Q: The target is a DNA polymerase beta-like N-terminal domain-containing protein from a Dehalococcoidia bacterium: MVSNKEIAELFDSMASLLEIKGDSIFKIRAYRRAARIIEQLPTPLEQAIKDGVNLMSIPGIGKAISNKIEEMVSTGKVATYERLKGELSPRNL

The starting nanobody, numbered sequentially, is: QVQLQESGGGLVQAGGSLRLSCAASGNISIFNELGWYRQAPGKERELVASINSAGSTDYADSVKGRFTISRDNAKNTVYLQMNSLKPEDTAVYYCAAAREPYDPSEDYDDPTTIYWGQGTQVTVSS

Backbone model:
Amino acid sequence: MVSNKEIAELFDSMASLLEIKGDSIFKIRAYRRAARIIEQLPTPLEQAIKDGVNLMSIPGIGKAISNKIEEMVSTGKVATYERLKGELSPRNL
Amino acid sequence: QVQLQESGGGLVQAGGSLRLSCAASGNISIFNELGWYRQAPGKERELVASINSAGSTDYADSVKGRFTISRDNAKNTVYLQMNSLKPEDTAVYYCAAAREPYDPSEDYDDPTTIYWGQGTQVTVSS
């Protein structure tokens, strides 16, 4: 079971990793905005997905964020996040 | 599909002023972020100023107090007022507008699609 808090923390972590890499500020802010929206949702996203709710119907949730939420709920991983972590591992000093 | 067109660049002496304009072909209120970037020869493109949909602004440290970004939603235009210009401000200036991807041909891995203008040259002579 994946909570909304865990999903929001994922996006905050992605934003932080991108910040370390010096990536686009607009992209970093987009992940931060998504995290804040998810924290404020009244309903668990995992339940919304089970109920067939279109996540893009949520204001501020676009296709990229929706896809990553669905990936996290269904697999417990987000490939983009795992790749970013790998790029910034201690081995990449 | 929104197109961005810059104007107002040129040659100016140090200490002078320029006002850049960026006209959008469509409604700029759909963008989460609007901004100006610049790229000097041999350097990476860098953010100069941004303004979000709520009107909050952010500036590179090197331009704070000298540059002001603004927007006019009725005219679908973004402005950069550049005062006290220095030779170090010499660059091609690009208008940028950012929103969530929505077109099937866009890269959906990125949560933000950025639309760019063609650039306008600003040259500050000493």
């Amino acid at each position: 079971m994946v909570s909304n808090k865990e999903i929001a923390e994922l996006f905050d972590s992605m934003a932080s990793l991108l910040e370390i890499k010096g990536d686009s500020i607009f992209k970093i802010r987009a992940y931060r905005r998504a995290a804040r929206i998810i924290e404020q949702l009244p309903t668990p996203l995992e339940q919304a997905i089970k109920d067939g709710v279109n996540l893009m119907s949520i204001p501020g949730i676009g296709k990229a964020i929706s896809n990553k939420i669905e990936e996290m709920v269904s697999t417990g991983k987000v490939a983009t996040y795992e790749r970013l972590k790998g790029e910034l591992s201690p081995r990449n000093l | 599909q929104v197109q961005l067109q810059e104007s107002g660049g040129g040659l100016v002496q140090a200490g002078g002023s320029l006002r850049l304009s960026c006209a959008a072909s469509g409604n700029i209120s759909i963008f989460n972020e609007l901004g100006w970037y610049r790229q000097a020869p041999g350097k990476e493109r860098e953010l100069v100023a941004s303004i979000n949909s709520a009107g909050s602004t952010d500036y590179a440290d090197s331009v704070k107090g000298r540059f002001t970004i603004s927007r006019d939603n009725a005219k679908n235009t973004v402005y950069l007022q550049m005062n006290s210009l220095k030779p170090e401000d010499t660059a091609v200036y690009y208008c940028a507008a950012a929103r969530e991807p929505y077109d099937p041909s866009e890269d959906y891995d990125d949560p933000t699609t950025i639309y760019w203008g063609q650039g306008t040259q600003v040259t500050v002579s000493s």

A: All structures and binding effects here are model predictions, so experiments might show something different.

Q: The first trial is P101D/Y108S, in the nanobody's CDR3 loop. Pro101 grazes target Lys63 and Ala64, and Tyr108 packs against Lys63. Keep or toss, binding-wise?

A: Either. Predicted binding is about the same, so the starting design remains the reference. Asp101 makes a backbone hydrogen bond with Lys63, while Ser108 only brushes Ala64. Binder Glu100 trades target Gly62 for a salt bridge to Arg33, so gains and losses may cancel.

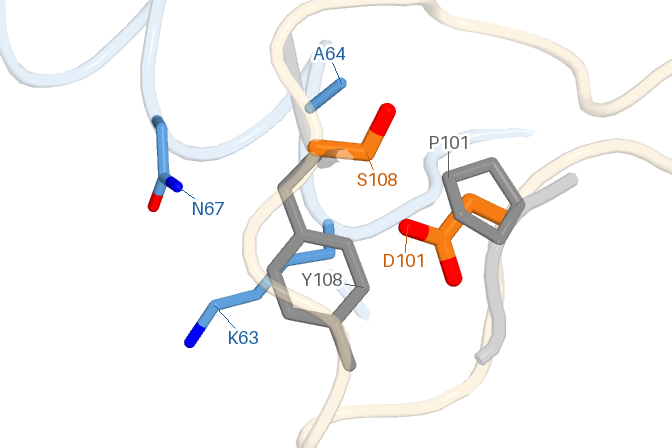
P101D/Y108S near target Lys63, Ala64 and Asn67, with old side chains gray, new ones orange and target residues blue. Each close-up shows one of several predicted models, with close polar atoms joined by dashes; some don't hold up in repeat predictions, and the text doesn't count them.

Q: Asp58 in CDR2 forms a salt bridge with target Arg29, and Glu100 rests on target Gly62. Is binding gained or reduced with D58E/E100K?

A: Sharply reduced in the prediction, with no reliable bound structure. Lysine may be repelled by this positively charged surface, though the two mutations can't be separated.

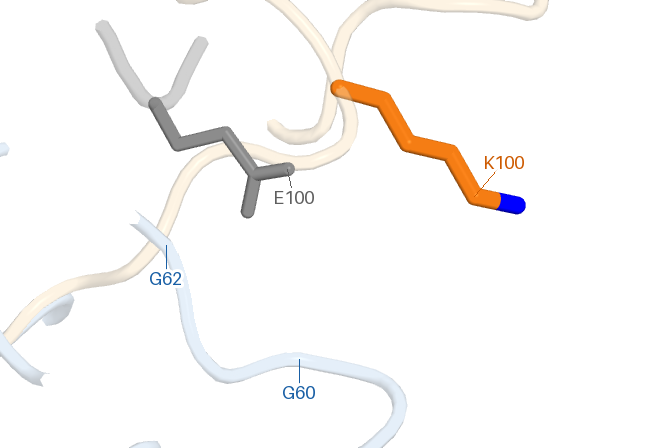
E100K overlaid on the reference pose, near target Gly60 and Gly62.

Q: Ser50 in CDR2 contacts target Phe26 and hydrogen-bonds to Arg29. In CDR3, Ala96 grazes Phe26, Tyr108 meets Lys63 and Asp110 pairs with Lys27. Tell me what S50K/A96Q/Y108F/D110W does to affinity.

A: Lowers it greatly, by prediction, leaving no dependable pose. Placing lysine near Arg29 and removing Lys27's acidic partner are both plausible causes.

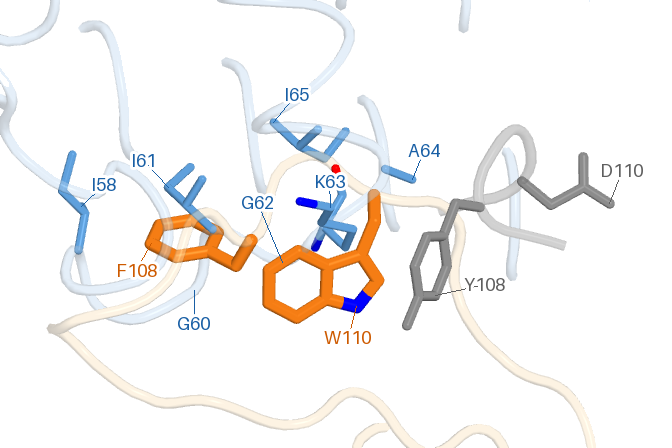
Y108F and D110W overlaid on the reference pose, near target Gly60 through Ile65.

Q: Asp109 forms salt bridges with target Lys68 and Arg83 and hydrogen-bonds to Thr80, while Asp110 pairs with Lys27. D109Q/D110Q: keep or toss?

A: Toss; predicted binding worsens severely, and the complex becomes uncertain. Glutamine can hydrogen-bond but has no charge, suggesting that at least one of these acids is needed.

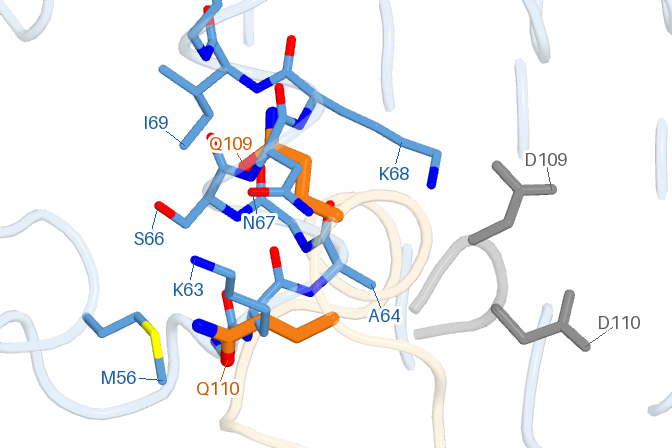
D109Q/D110Q overlaid on the reference pose, near target Lys63, Asn67 and Lys68.

Q: Ala96 lightly touches target Phe26, and Tyr108 lies against Lys63. Is binding gained or reduced with A96G/Y108W?

A: Heavily reduced, the model predicts, with no convincing pose. Glycine could loosen the base of CDR3, or tryptophan could be too bulky.

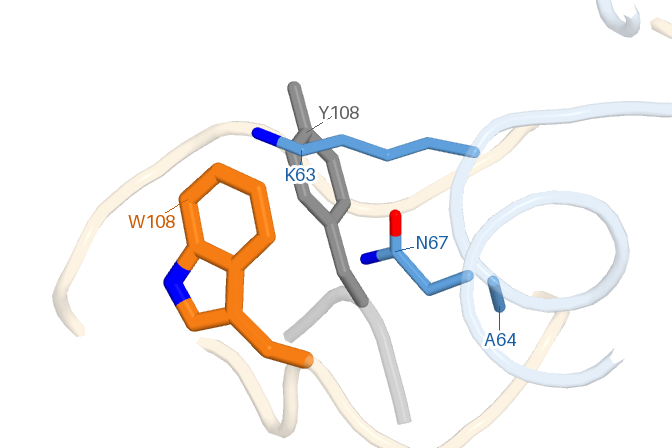
Y108W near target Lys63, Ala64 and Asn67.

Q: In CDR3, Pro101 grazes target Lys63 and Ala64, and Thr112 grazes Phe26, Lys27 and Ala30. Pro104 and Glu106 have no steady partners. Tell me what P101D/P104E/E106D/T112V does to affinity.

A: Raises it in the model, making this the reference. Val112 packs against Lys27, and Asp101 hydrogen-bonds to the backbone of target Gly62, while Glu104 and Asp106 stay free. Binder Leu47 also reaches target Ile25, and Glu100 switches to Arg33. Valine may suit the hydrocarbon stem of Lys27, but no mutation can be credited alone.

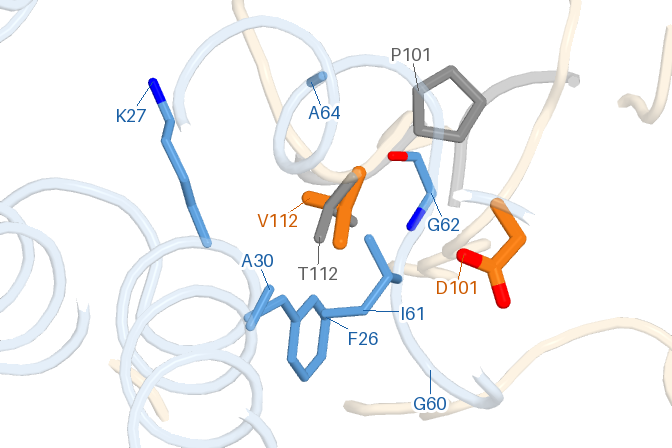
T112V and P101D near target Phe26, Lys27, Ala30 and Gly62.

Q: Ala98 in CDR3 sits against target Phe26. A98I: keep or toss?

A: Toss; predicted binding worsens. Ile98 still meets Phe26, but binder Glu33, Leu47 and Ser50 lose contacts with target Arg33, Ile25 and Arg29, respectively. The larger side chain probably nudges the interface out of register.

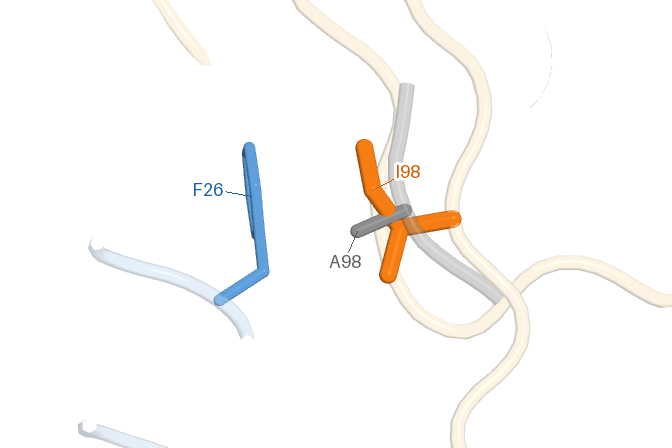
A98I beside target Phe26.

Q: Pro111 in CDR3 nestles among target Lys27, Ala30, Tyr31 and Ile65. Is binding gained or reduced with P111L?

A: Greatly reduced, by prediction, with no trustworthy pose. Leucine is also hydrophobic, so proline's compact shape or its restraint on the loop likely matters.

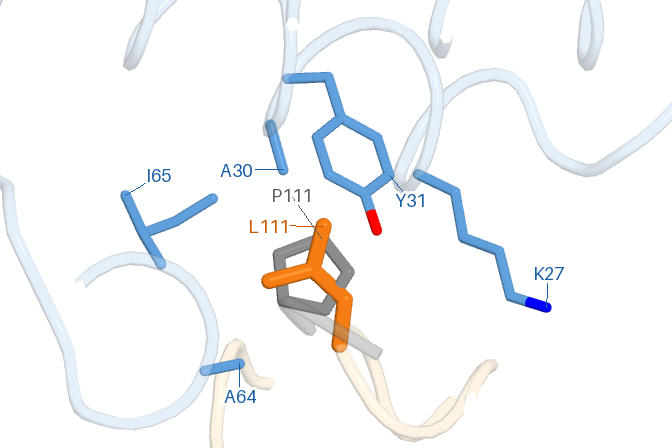
P111L near target Lys27, Ala30, Tyr31, Ala64 and Ile65.

Q: Leu34 in CDR1 skims target Phe26, and Asp101 hydrogen-bonds to the Gly62 backbone. Tell me what L34M/D101G does to affinity.

A: Raises predicted affinity, so this becomes the reference. Met34 still only skims Phe26 and Gly101 has no steady partner, though binder Ala96 now packs against Phe26. The contacts don't clearly explain the gain.

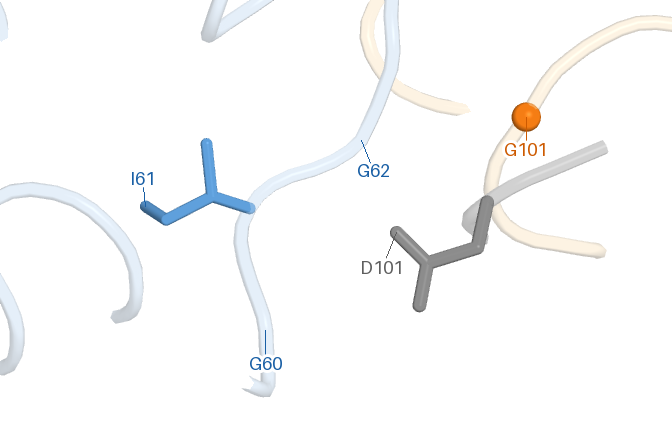
D101G near target Gly60, Ile61 and Gly62.

Q: Asp58 pairs with target Arg29 and Glu100 with Arg33, while Gly101 and Tyr102 lack steady contacts. D58E/E100D/G101D/Y102S: keep or toss?

A: Toss; modelled binding worsens. Glu58 keeps its salt bridge, but the shorter Asp100 loses Arg33 and gains nothing. Asp101 finds no partner, and Ser102 just brushes target Met56 and Lys63. Any of the four could contribute.

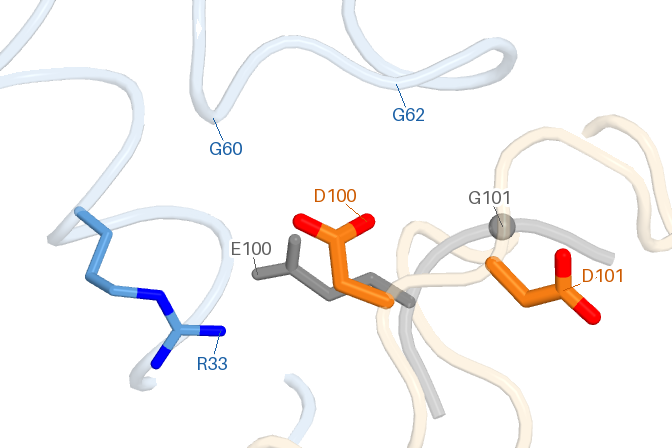
E100D and G101D near target Arg33, Gly60 and Gly62.

Q: Asp58 and Glu100 still pair with those target arginines. Is binding gained or reduced with D58G/E100N?

A: Reduced, in the prediction. Neither new residue holds a steady contact. Losing both salt bridges with nothing in return is the likely cost, though their shares are unknown.

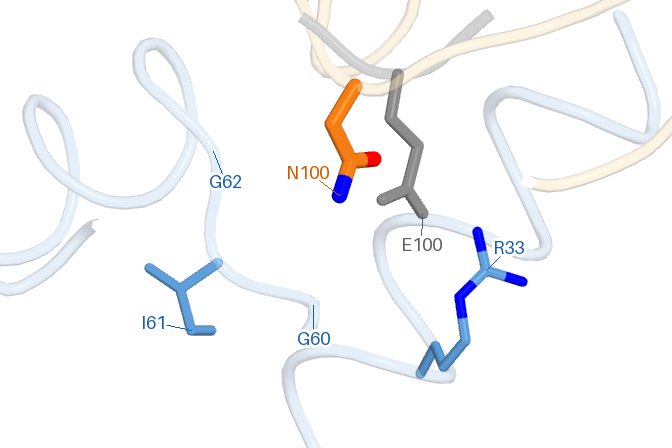
E100N near target Arg33 and Gly60 through Gly62.

Q: Tyr108 lies against target Lys63, and Val112 against Phe26 and Lys27. Tell me what Y108W/V112D does to affinity.

A: Lowers it steeply in the model, with no reliable pose. Aspartate may be ill suited beside Phe26's ring, but tryptophan at 108 has now featured in two large losses and is also suspect.

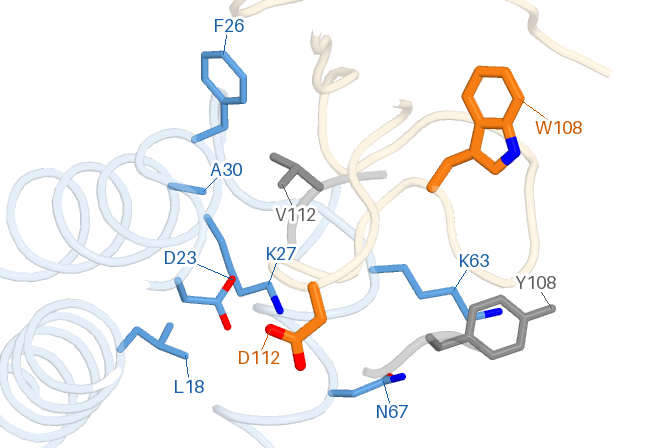
Y108W/V112D overlaid on the reference pose, near target Phe26, Lys27, Lys63 and Asn67.

Q: Now Y108S alone, replacing the ring that rests on target Lys63. Keep or toss?

A: Either. Predicted binding is essentially unaffected, and the reference keeps tyrosine. Serine only brushes target Ala64, so the ring's packing seems to contribute little.

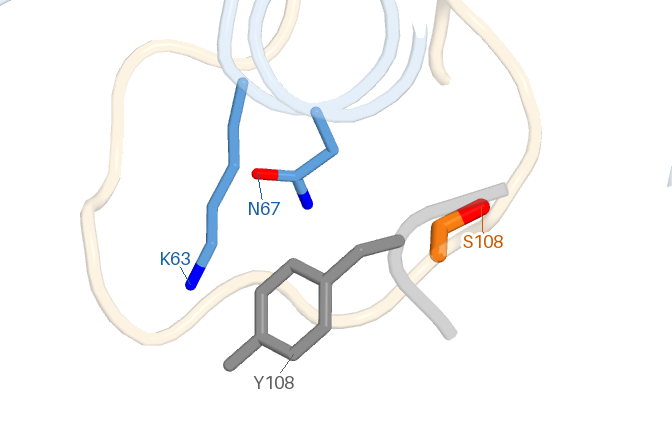
Y108S near target Lys63 and Asn67.

Q: Ala97 in CDR3 has no steady target contact, and Val112 touches target Phe26 and Lys27. Is binding gained or reduced with A97Y/V112R?

A: Markedly reduced, by prediction, without a credible pose. Arginine would bring positive charge next to Lys27, and tyrosine might distort the loop's base.

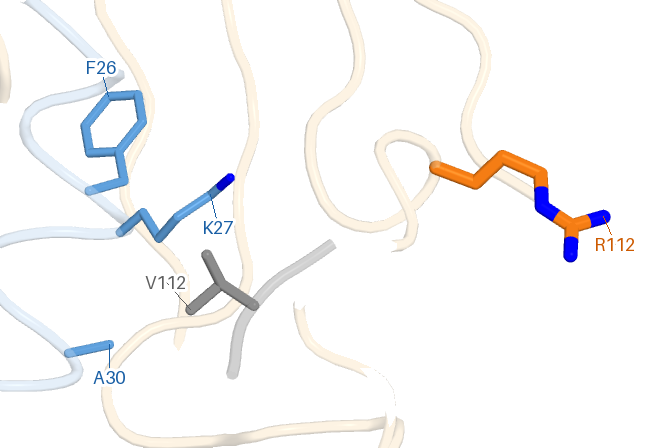
V112R overlaid on the reference pose, near target Phe26, Lys27 and Ala30.

Q: Ser50 hydrogen-bonds to target Arg29, and Pro111 sits among Lys27, Ala30, Tyr31 and Ile65. Tell me what S50T/P111R does to affinity.

A: Lowers predicted affinity drastically, and no pose is dependable. Since leucine alone was poorly tolerated at 111, losing proline is probably enough, and threonine's effect is unknown.

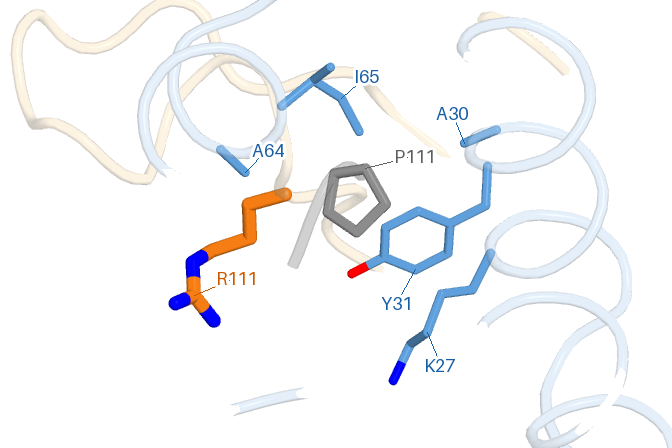
P111R overlaid on the reference pose, near target Lys27, Ala30, Tyr31 and Ile65.

Q: Asp107 in CDR3 has no steady target partner. D107S: keep or toss?

A: Either. Computed binding barely changes, so the reference stands. Ser107 is also unengaged, although binder Tyr102 now meets target Met56. An unpaired acid here appears dispensable.

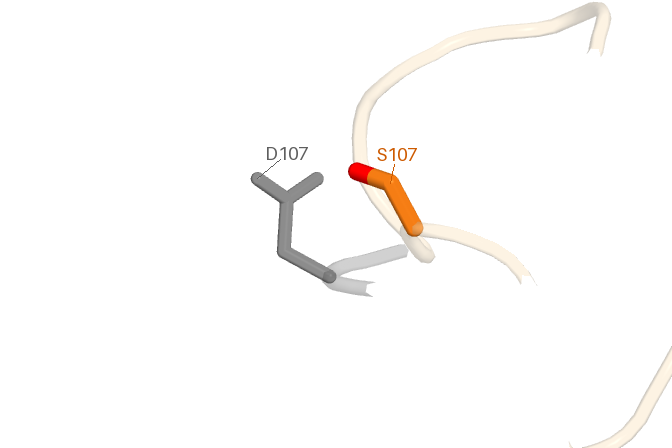
D107S, with no target residue close enough to draw.

Q: Glu100 forms a salt bridge with target Arg33. Is binding gained or reduced with E100I?

A: Gained, the model predicts, and this becomes the reference. Ile100 gives up the bridge and packs against target Gly60. Binder Gly101 and Glu104 gain backbone hydrogen bonds with target Lys63, and Tyr102 settles on Gly62. Binder Tyr37 loses a hydrogen bond to Ile25, and Tyr108 leaves Lys63. Isoleucine probably seats CDR3 more closely against the target's glycine-rich loop, outweighing an exposed salt bridge.

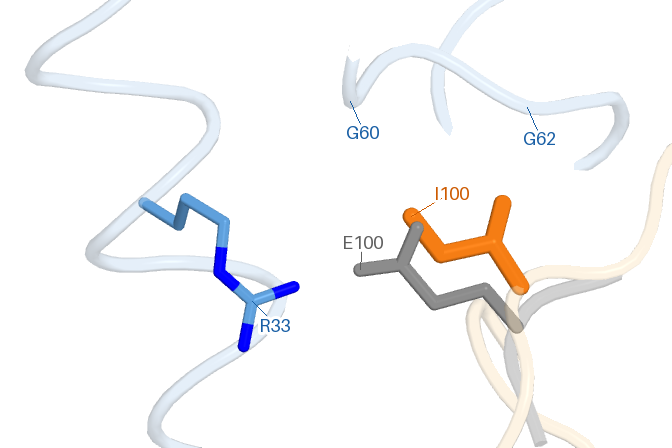
E100I near target Arg33, Gly60 and Gly62.

Q: Which design is best overall?

A: That one, which carries L34M/E100I/P101G/P104E/E106D/T112V. It is predicted to bind far better than the start, with a confidently modelled interface: QVQLQESGGGLVQAGGSLRLSCAASGNISIFNEMGWYRQAPGKERELVASINSAGSTDYADSVKGRFTISRDNAKNTVYLQMNSLKPEDTAVYYCAAARIGYDESDDYDDPVTIYWGQGTQVTVSS

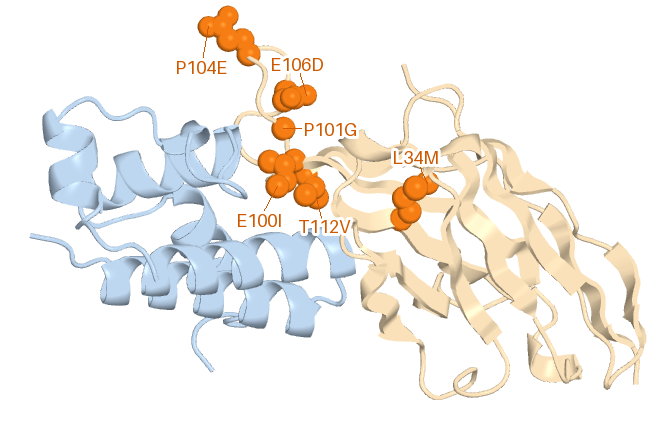
The final complex, with the target pale blue, the binder pale orange and the mutated side chains as orange spheres.

Q: What does this target want from a binder?

A: The predictions favor nonpolar packing around target Phe26, supplied by binder Tyr37, Ala96, Ala98, Val112 and Ile114, with position 98 kept small. They favor proline at 111, tucked against target Ala30, Tyr31 and Ile65, and isoleucine at 100 against Gly60.

The target's basic residues call for well-placed acids: binder Glu33 and Asp58 for Arg29, Asp110 for Lys27, and Asp109 for Lys68 and Arg83. Positions 107 and 108 tolerate serine.

The predictions disfavor enlarging Ala98, replacing Pro111 and neutralizing the Asp109 and Asp110 pair. New positive charges, a charged residue at 112 and tryptophan at 108 also look risky, though each appears only alongside other mutations.